Reading a Binder Against a PTS IIA Component

The target is the PTS system, mannose/fructose/sorbose family, IIA component, from Oscillibacter.

Target sequence: MHIKYDKAAIDPSLPGILLLSHGDLAIGLMDTVQAVIGTTSNIAAFTLSHEDDPSRYQEAFLSAANSFPEGSVILLDVFGGTPCTRLLLSAQEIQVPFCAFAGMNFPLVSEAIAARELFRGEELRNAIAEVIPYSIVDIVDKLKELEKG

Starting binder sequence: SRDRIEGYRAYQLLTRQGHEREILRFILENFDLDPDLAALIRRVLRIKDPSPMTQRQLIHNARLEIRKNDEALDAFYAFLRAEAARQGIPVPS

Structure prediction before any mutation:
């Protein structure tokens, strides 16, 4: 299990962004987004390897989710995977407001970073959700469209 | 700030109501983007009926650059509020 989380650098005025994945995807995505748009606080990655104890993984991300007074945005790699099922089973143990999405990608992480500066609660959830329909693009379709201009 | 919140709400309402083209034109006219992104936006603006989703993705990518500068970001939000007003779209405060 690899964790990328600077608990000592928490900004208490911002919601947290937690990235949960099988393997190193969460760390890679966190690093990539920050390389492109700039380093930001209150972002953490939690990776699950084949040999990891799912209960210890759950304890780690619950502790992080509860460390952000303004709540959390939780992004998961795949619906129904172990990170997702552990969140579903333990959601009542998160003592601050949160929203969560499975199928994380660069546009969802970058929008969470931008929108949490302005919004909390349902408005933050809705801002992120609105990006979903255009967060993944069929490039073959786009090539056909671009031939018209 | 409240001005940025209203700017973001204006952005959401403008895109929901099909005003992505006006946003892209303002972006090109007022910000120094990565040249490849700017070229792609210009190409899309030459299309008669471009997909709203294509335009939204380009605006999203431009916002990643604009947000690196607070003055640029404030100017962008001010445009969005003004454009919503021109379109007769009430923006919640």
């Amino acid at each position: 299990m690899h964790i990328k989380y600077d608990k000592a650098a928490i900004d208490p005025s911002l919601p947290g962004i937690l990235l949960l994945s099988h393997g190193d995807l969460a760390i890679g995505l966190m690093d990539t987004v920050q390389a492109v748009i700039g380093t930001t606080s209150n972002i953490a990655a939690f990776t699950l390897s084949h040999e990891d104890d799912p209960s210890r993984y759950q304890e780690a991300f619950l502790s992080a989710a509860n460390s952000f007074p303004e709540g959390s945005v939780i992004l998961l790699d795949v619906f129904g995977g172990t990170p997702c099922t552990r969140l579903l089973l333990s959601a009542q143990e998160i003592q601050v407001p949160f929203c969560a999405f499975a199928g994380m990608n660069f546009p969802l992480v970058s929008e969470a970073i931008a929108a949490r500066e302005l919004f909390r609660g349902e408005e933050l959830r809705n801002a992120i959700a609105e990006v979903i329909p255009y967060s993944i693009v069929d490039i073959v379709d786009k090539l056909k469209e671009l031939e018209k201009g | 700030s409240r001005d940025r919140i209203e700017g973001y709400r204006a952005y959401q309402l403008l895109t929901r109501q099909g005003h992505e083209r006006e946003i892209l034109r303002f972006i090109l006219e007022n910000f120094d983007l990565d040249p490849d992104l700017a070229a792609l936006i210009r190409r899309v603006l030459r299309i008669k009926d471009p997909s709203p989703m294509t335009q939204r993705q380009l605006i999203h990518n431009a916002r990643l650059e604009i947000r690196k500068n607070d003055e640029a970001l404030d100017a962008f939000y001010a445009f969005l509020r003004a454009e919503a007003a021109r379109q007769g779209i009430p923006v919640p405060s």

Every structure and binding effect described here is a model's computed prediction, and none should be read as an experimental finding.

1. The template is the best design so far, at first the starting sequence. What happens when it takes glutamine in place of Arg9, methionine in place of Arg43 and methionine in place of Gln57? On helix 1, Arg9 forms a salt bridge with the target's Glu123. On helix 3, Arg43 packs against the target's Leu146 and hydrogen-bonds to its backbone. On helix 4, Gln57 lies against the target's Tyr134 and Val137. The variant is a far poorer predicted binder, and the template stands. The model finds no trustworthy placement, so new contacts cannot be read. Two positive charges are gone, one of them facing an acid, which may contribute, but the three edits cannot be separated.

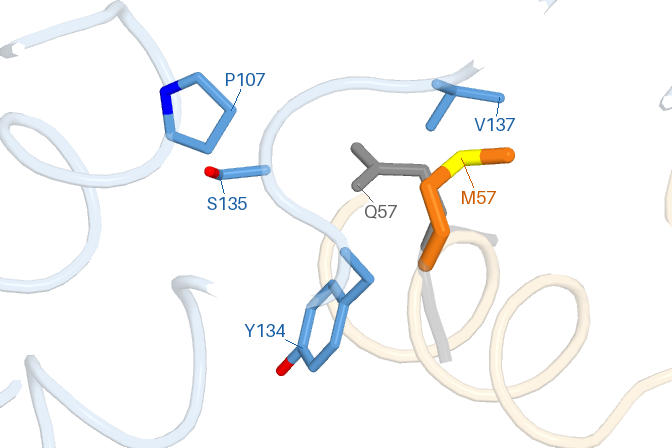
Close-up of methionine in place of Gln57, with the old side chain gray, the new one orange and the target's Pro107, Tyr134, Ser135 and Val137 blue. The close-ups each come from a single predicted structure, whose polar contacts are dashed; some don't hold up in repeat predictions, and the text doesn't count them.

2. How does the template respond to asparagine in place of Arg4, isoleucine in place of Arg9 and leucine in place of Ile47? Arg4, on helix 1, only grazes the target's Leu118, while Arg9 pairs with Glu123. Ile47, in the loop after helix 3, rests on the target's Glu145 and Lys148. The calculation strongly disfavors this variant, and nothing is carried forward. Again the binder has no dependable predicted position. Isoleucine cannot answer the charge of Glu123, a possible factor, though the blame cannot be assigned to one edit.

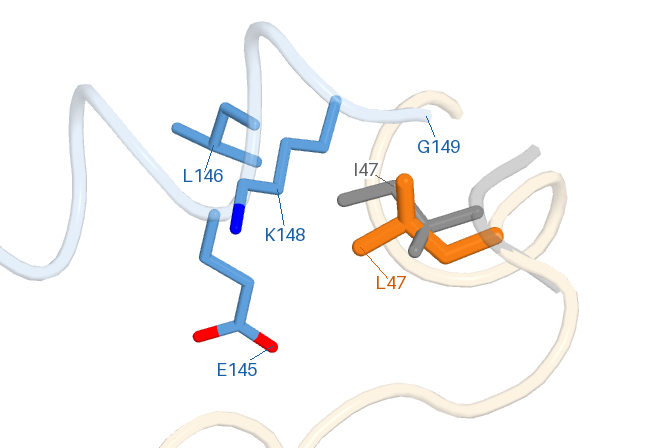
Close-up of leucine in place of Ile47, with the target's Glu145, Leu146, Lys148 and Gly149.

3. Does proline in place of Lys48 matter, given that this loop residue has no steady contact with the target? It does: the variant scores far below the template, which is kept. The predicted complex is no longer well defined. Contacts do not explain this, since there were none to lose. Proline restricts the backbone, so the edit probably disturbs the loop itself.

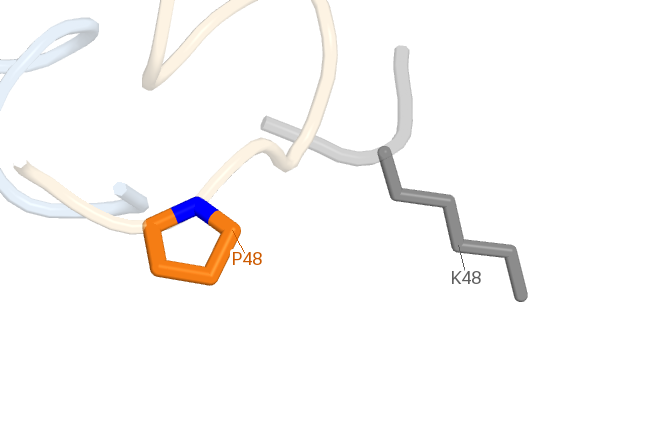
Close-up of proline in place of Lys48, with the variant laid onto the earlier design's pose and no target residue close enough to be drawn.

4. What does leucine in place of Gln57 do by itself? In the template, this helix 4 glutamine touches the target's Tyr134 and Val137. The variant is a poorer predicted binder, so glutamine stays. Leu57 keeps Val137 but loses Tyr134, and the binder's neighboring His60 no longer packs against the target's Pro107. Perhaps the nonpolar side chain returns less than these two lost contacts cost.

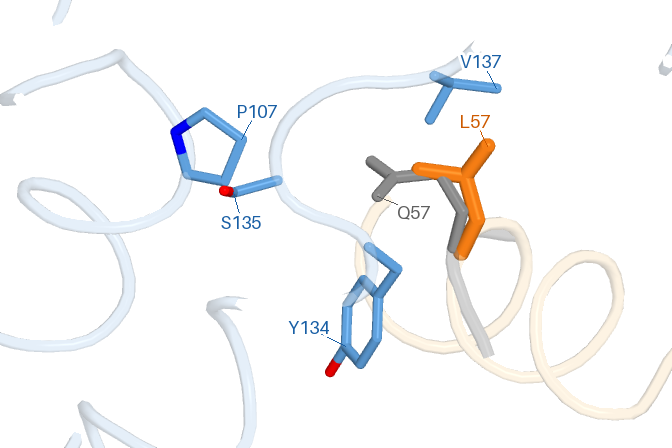
Close-up of leucine in place of Gln57, with the target's Pro107, Tyr134, Ser135 and Val137.

5. Can the template take arginine in place of Val44, alanine in place of Thr54 and alanine in place of Leu64? Val44, on helix 3, barely reaches the target's Leu146. Thr54, on helix 4, hydrogen-bonds to and packs against the target's Lys142 and Glu145. Leu64, farther along that helix, covers the target's Ile37. By the calculation this is a much poorer binder, and the template is unchanged. No reliable pose remains to show new contacts. Alanine cannot make threonine's side-chain hydrogen bonds and offers less surface than leucine; either loss could matter, as could the new charge at 44.

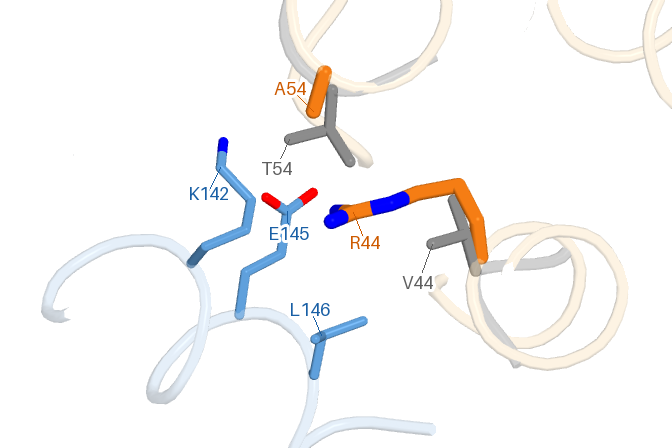
Close-up of alanine in place of Thr54 and arginine in place of Val44, with the variant laid onto the earlier design's pose and the target's Lys142, Glu145 and Leu146.

6. What follows from tyrosine in place of Arg4, glycine in place of Arg67 and arginine in place of Lys68? Arg4 has only its slight touch on Leu118. On helix 4, Arg67 forms a salt bridge with the target's Glu117, while Lys68 packs against Ile37 and hydrogen-bonds to the backbone of the target's Val36. The variant scores far below the template, and all three edits are dropped. Its predicted placement is too uncertain to interpret. Glycine leaves Glu117 without its charged partner, which may hurt, whereas arginine at 68 at least preserves the positive charge.

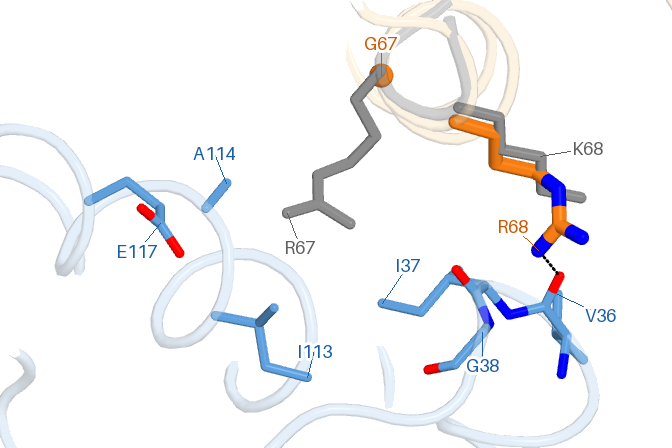
Close-up of arginine in place of Lys68 and glycine in place of Arg67, with the target's Val36, Ile37, Gly38, Ile113, Ala114 and Glu117.

7. Is anything gained or lost with threonine in place of Arg46? This residue, near the end of helix 3, makes only marginal contact with the target's Gly149. The variant is level with the template in the calculation, and the template is retained. Thr46 touches Gly149 just as lightly, although the binder's Ile47 loses its contact with Lys148. Glycine has no side-chain charge for arginine to pair with, which may be why the swap matters so little.

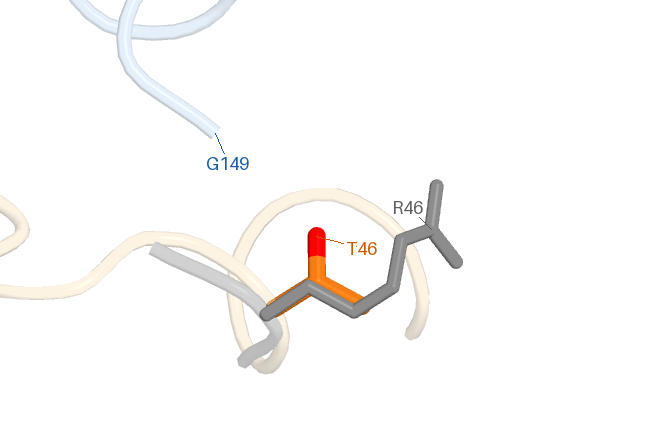
Close-up of threonine in place of Arg46, with the target's Gly149.

8. How does the template fare with valine in place of Arg16, lysine in place of Val44 and glutamine in place of Arg56? Arg16, on helix 1, forms a salt bridge with the target's Glu130. Val44 is at the fringe, near Leu146, and Arg56, on helix 4, packs against Tyr134. The calculation disfavors the variant by a wide margin, and the template carries on. The model cannot settle on a binding position. Valine removes the charge that faces Glu130, a likely but unproven contributor among three edits.

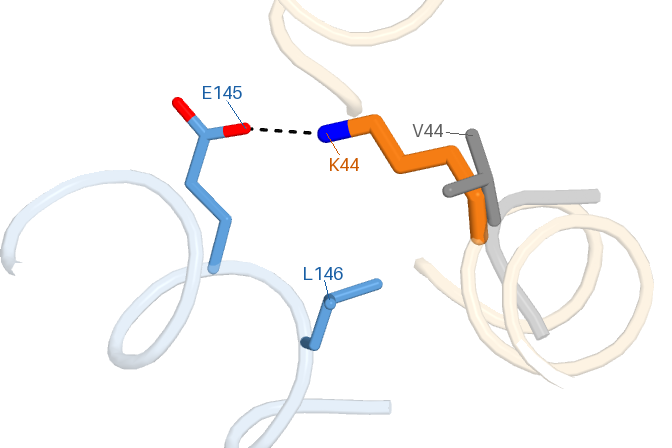
Close-up of lysine in place of Val44, with the target's Glu145 and Leu146.

9. If Arg9 is replaced by another positive residue, does the design hold? This variant has lysine in place of Arg9, phenylalanine in place of Gln12 and valine in place of Ile47. Arg9 pairs with Glu123, Gln12 hydrogen-bonds to Glu130, and Ile47 packs against Glu145 and Lys148. It is a far poorer predicted binder, and the template remains. No credible set of new contacts emerges. Lysine keeps the charge at 9, but phenylalanine cannot hydrogen-bond to Glu130 through its side chain, which may be part of the problem.

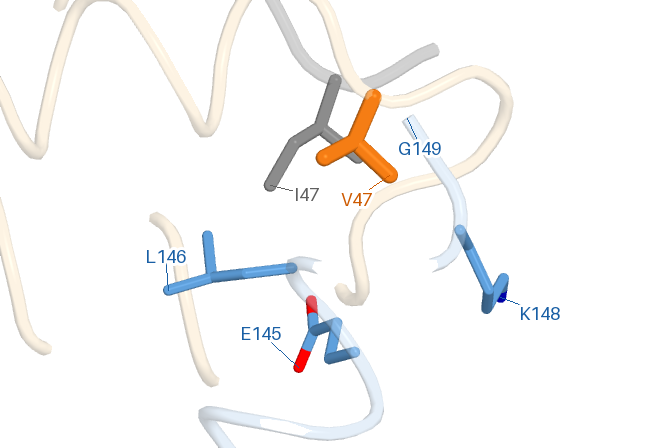
Close-up of valine in place of Ile47, with the target's Glu145, Leu146, Lys148 and Gly149.

10. Would a larger side chain serve better where Leu64 covers Ile37? The edit is tyrosine in place of Leu64. The variant scores below the template, so leucine is kept. Tyr64 does reach more of the target, touching Ile37, Phe106 and Ser110. Nearby, the binder's His60 gains Glu111 and Val131 but loses Pro107 and its hydrogen bond to Ser110, while Arg67 gains Ala114. The added bulk may unsettle the neighboring contacts; the contact changes alone do not make the result obvious.

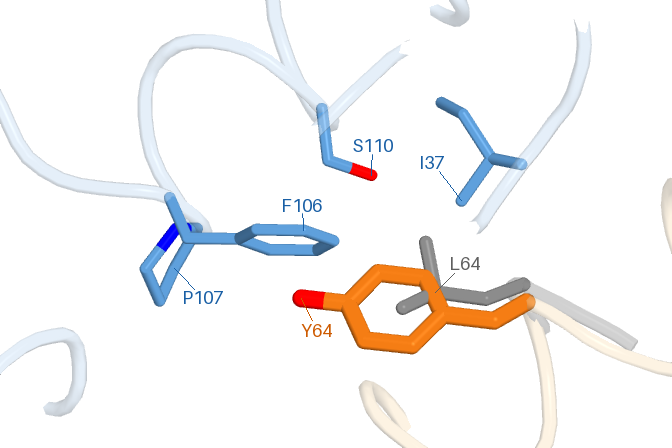
Close-up of tyrosine in place of Leu64, with the target's Ile37, Phe106, Pro107 and Ser110.

11. What is the effect of isoleucine in place of Tyr11, a helix 1 residue that makes only slight contact with the target's Tyr134? The calculation strongly disfavors it, and tyrosine stays. The variant has no pose worth reading for contacts. Isoleucine lacks both the aromatic ring and the hydroxyl, and one of these may matter, but so slight a contact does not explain so large a drop.

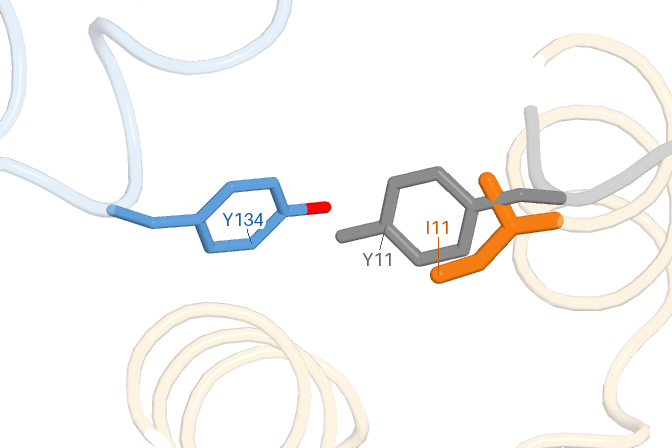
Close-up of isoleucine in place of Tyr11, with the target's Tyr134.

12. And threonine in place of Tyr8? This helix 1 tyrosine hydrogen-bonds to the target's Glu111 and packs against Leu118, Phe119 and Ala127. The variant is a much poorer predicted binder, and the template keeps Tyr8. Its position on the target is not confidently predicted. Threonine retains a hydroxyl but has no aromatic ring, so the likely loss is the broad nonpolar contact.

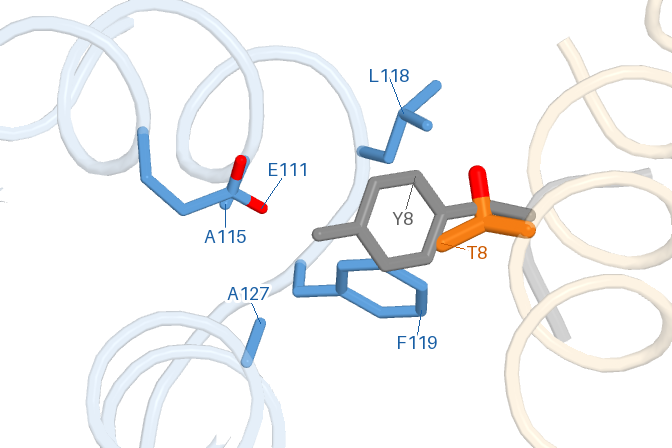
Close-up of threonine in place of Tyr8, with the target's Glu111, Ala115, Leu118, Phe119 and Ala127.

13. What does a negative charge do in the loop before helix 4, with aspartate in place of Ser51? The serine's backbone hydrogen-bonds to the target's Glu145. The variant scores above the template and becomes the new one. Asp51 keeps that backbone hydrogen bond and adds a salt bridge with the target's Lys142. It also sits close to Asp141 and Glu145, whose like charges should be unfavorable; the pairing with lysine probably outweighs them.

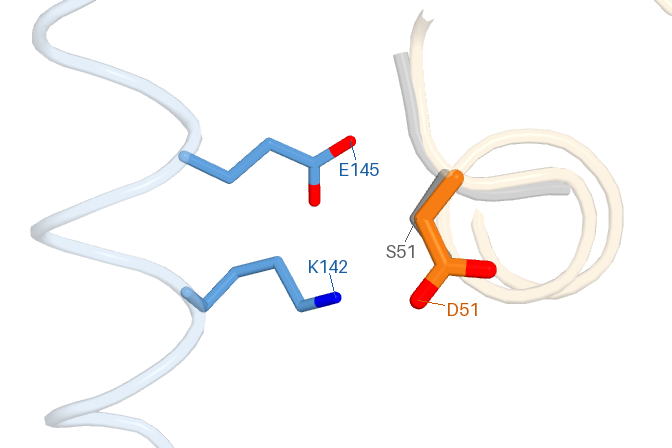
Close-up of aspartate in place of Ser51, with the target's Lys142 and Glu145.

14. With Asp51 in place, what do arginine in place of Gln12, asparagine in place of Met53 and glycine in place of Gln57 do together? In this template, Gln12 lightly touches Ala127 and Glu130, while Met53 and Gln57, both on helix 4, pack against Tyr134. The calculation favors the variant, and all three edits are carried forward. Arg12 forms a salt bridge with Glu111, packs against Glu130, and hydrogen-bonds to Tyr134 and the backbone of Ala127. Asn53 contacts Pro133 as well as Tyr134, while Gly57 hardly meets Tyr134. Elsewhere, Ile5 gains Phe119, and His60 gains Glu111 and Val131. Arginine's charge suits this acidic patch and may help, but the trio was not tested apart.

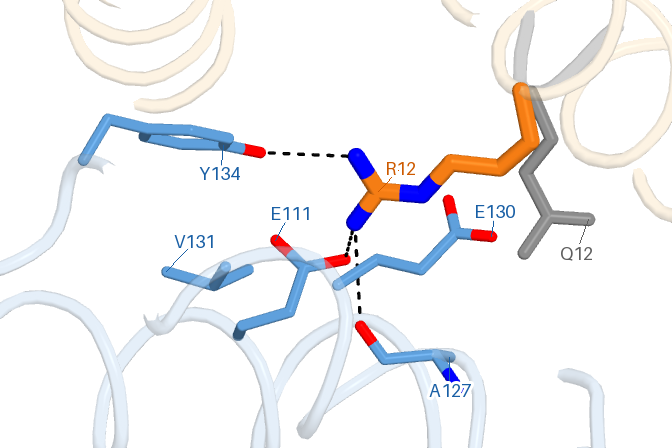
Close-up of arginine in place of Gln12, with the target's Glu111, Ala127, Glu130, Val131 and Tyr134.

15. Can edits away from the target change the prediction? Here they are alanine in place of Gln17 on helix 1, isoleucine in place of Leu45 on helix 3 and tyrosine in place of Phe76 on helix 5, none of which has a steady target contact. The variant scores far below the template, and none is kept. The three new residues do not touch the target either, yet Arg12 loses its salt bridge with Glu111 and its hydrogen bond to the Ala127 backbone, and Arg9 loses its packing on Phe119. Arg4 gains Leu118. The effect is presumably indirect, through the binder's own packing, but which edit causes it is unknown.

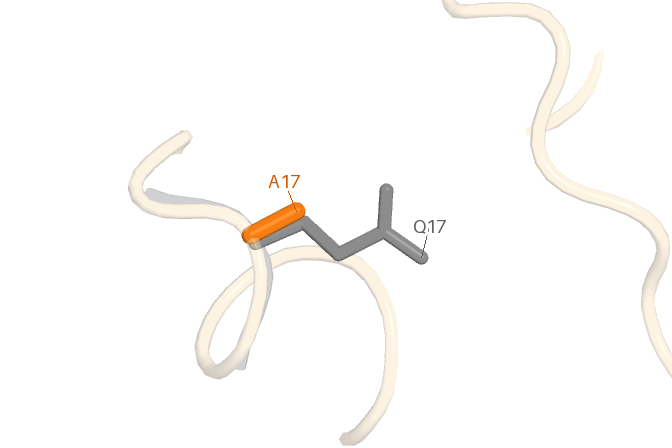
Close-up of alanine in place of Gln17, with no target residue close enough to be drawn.

The best design overall is therefore the template from the fourteenth comparison, with Arg12, Asp51, Asn53 and Gly57. It scores far above the starting design, and its predicted interface is confident.

Final binder sequence: SRDRIEGYRAYRLLTRQGHEREILRFILENFDLDPDLAALIRRVLRIKDPDPNTQRGLIHNARLEIRKNDEALDAFYAFLRAEAARQGIPVPS

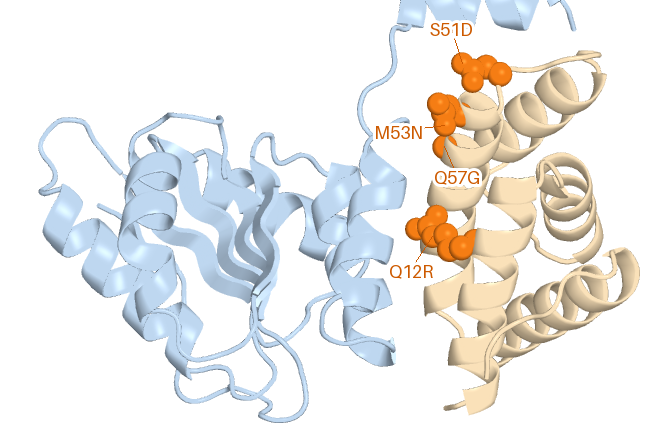
The whole final complex, with the target pale blue, the binder pale orange and the side chains that differ from the start shown as orange spheres.

What this target wants, as far as the predictions go, is a binder that matches its charges and covers its nonpolar patches. Helix 1 faces acids: Arg9 pairs with Glu123, Arg12 with Glu111, and Arg16 with Glu130. The predictions favor positive side chains here, though these positions were only tested alongside other edits, and lysine at 9 appeared in a failing trio. Tyr8 should stay aromatic rather than become threonine, and Tyr11 should not become isoleucine; both were tested alone.

Near Lys142, an acid at position 51 is the clearest gain, because it was a single edit. On helix 4, leucine at 64 suits Ile37 better than tyrosine does. At 57, leucine alone is poorer than glutamine, while glycine is acceptable within the favored trio; its own effect, like that of Asn53, is unknown. Position 46 tolerates threonine.

The predictions advise against proline at 48 and caution against stripping charge from the helix 1 arginines. They also warn against assuming that more contact means better binding, or that residues far from the target are free to change.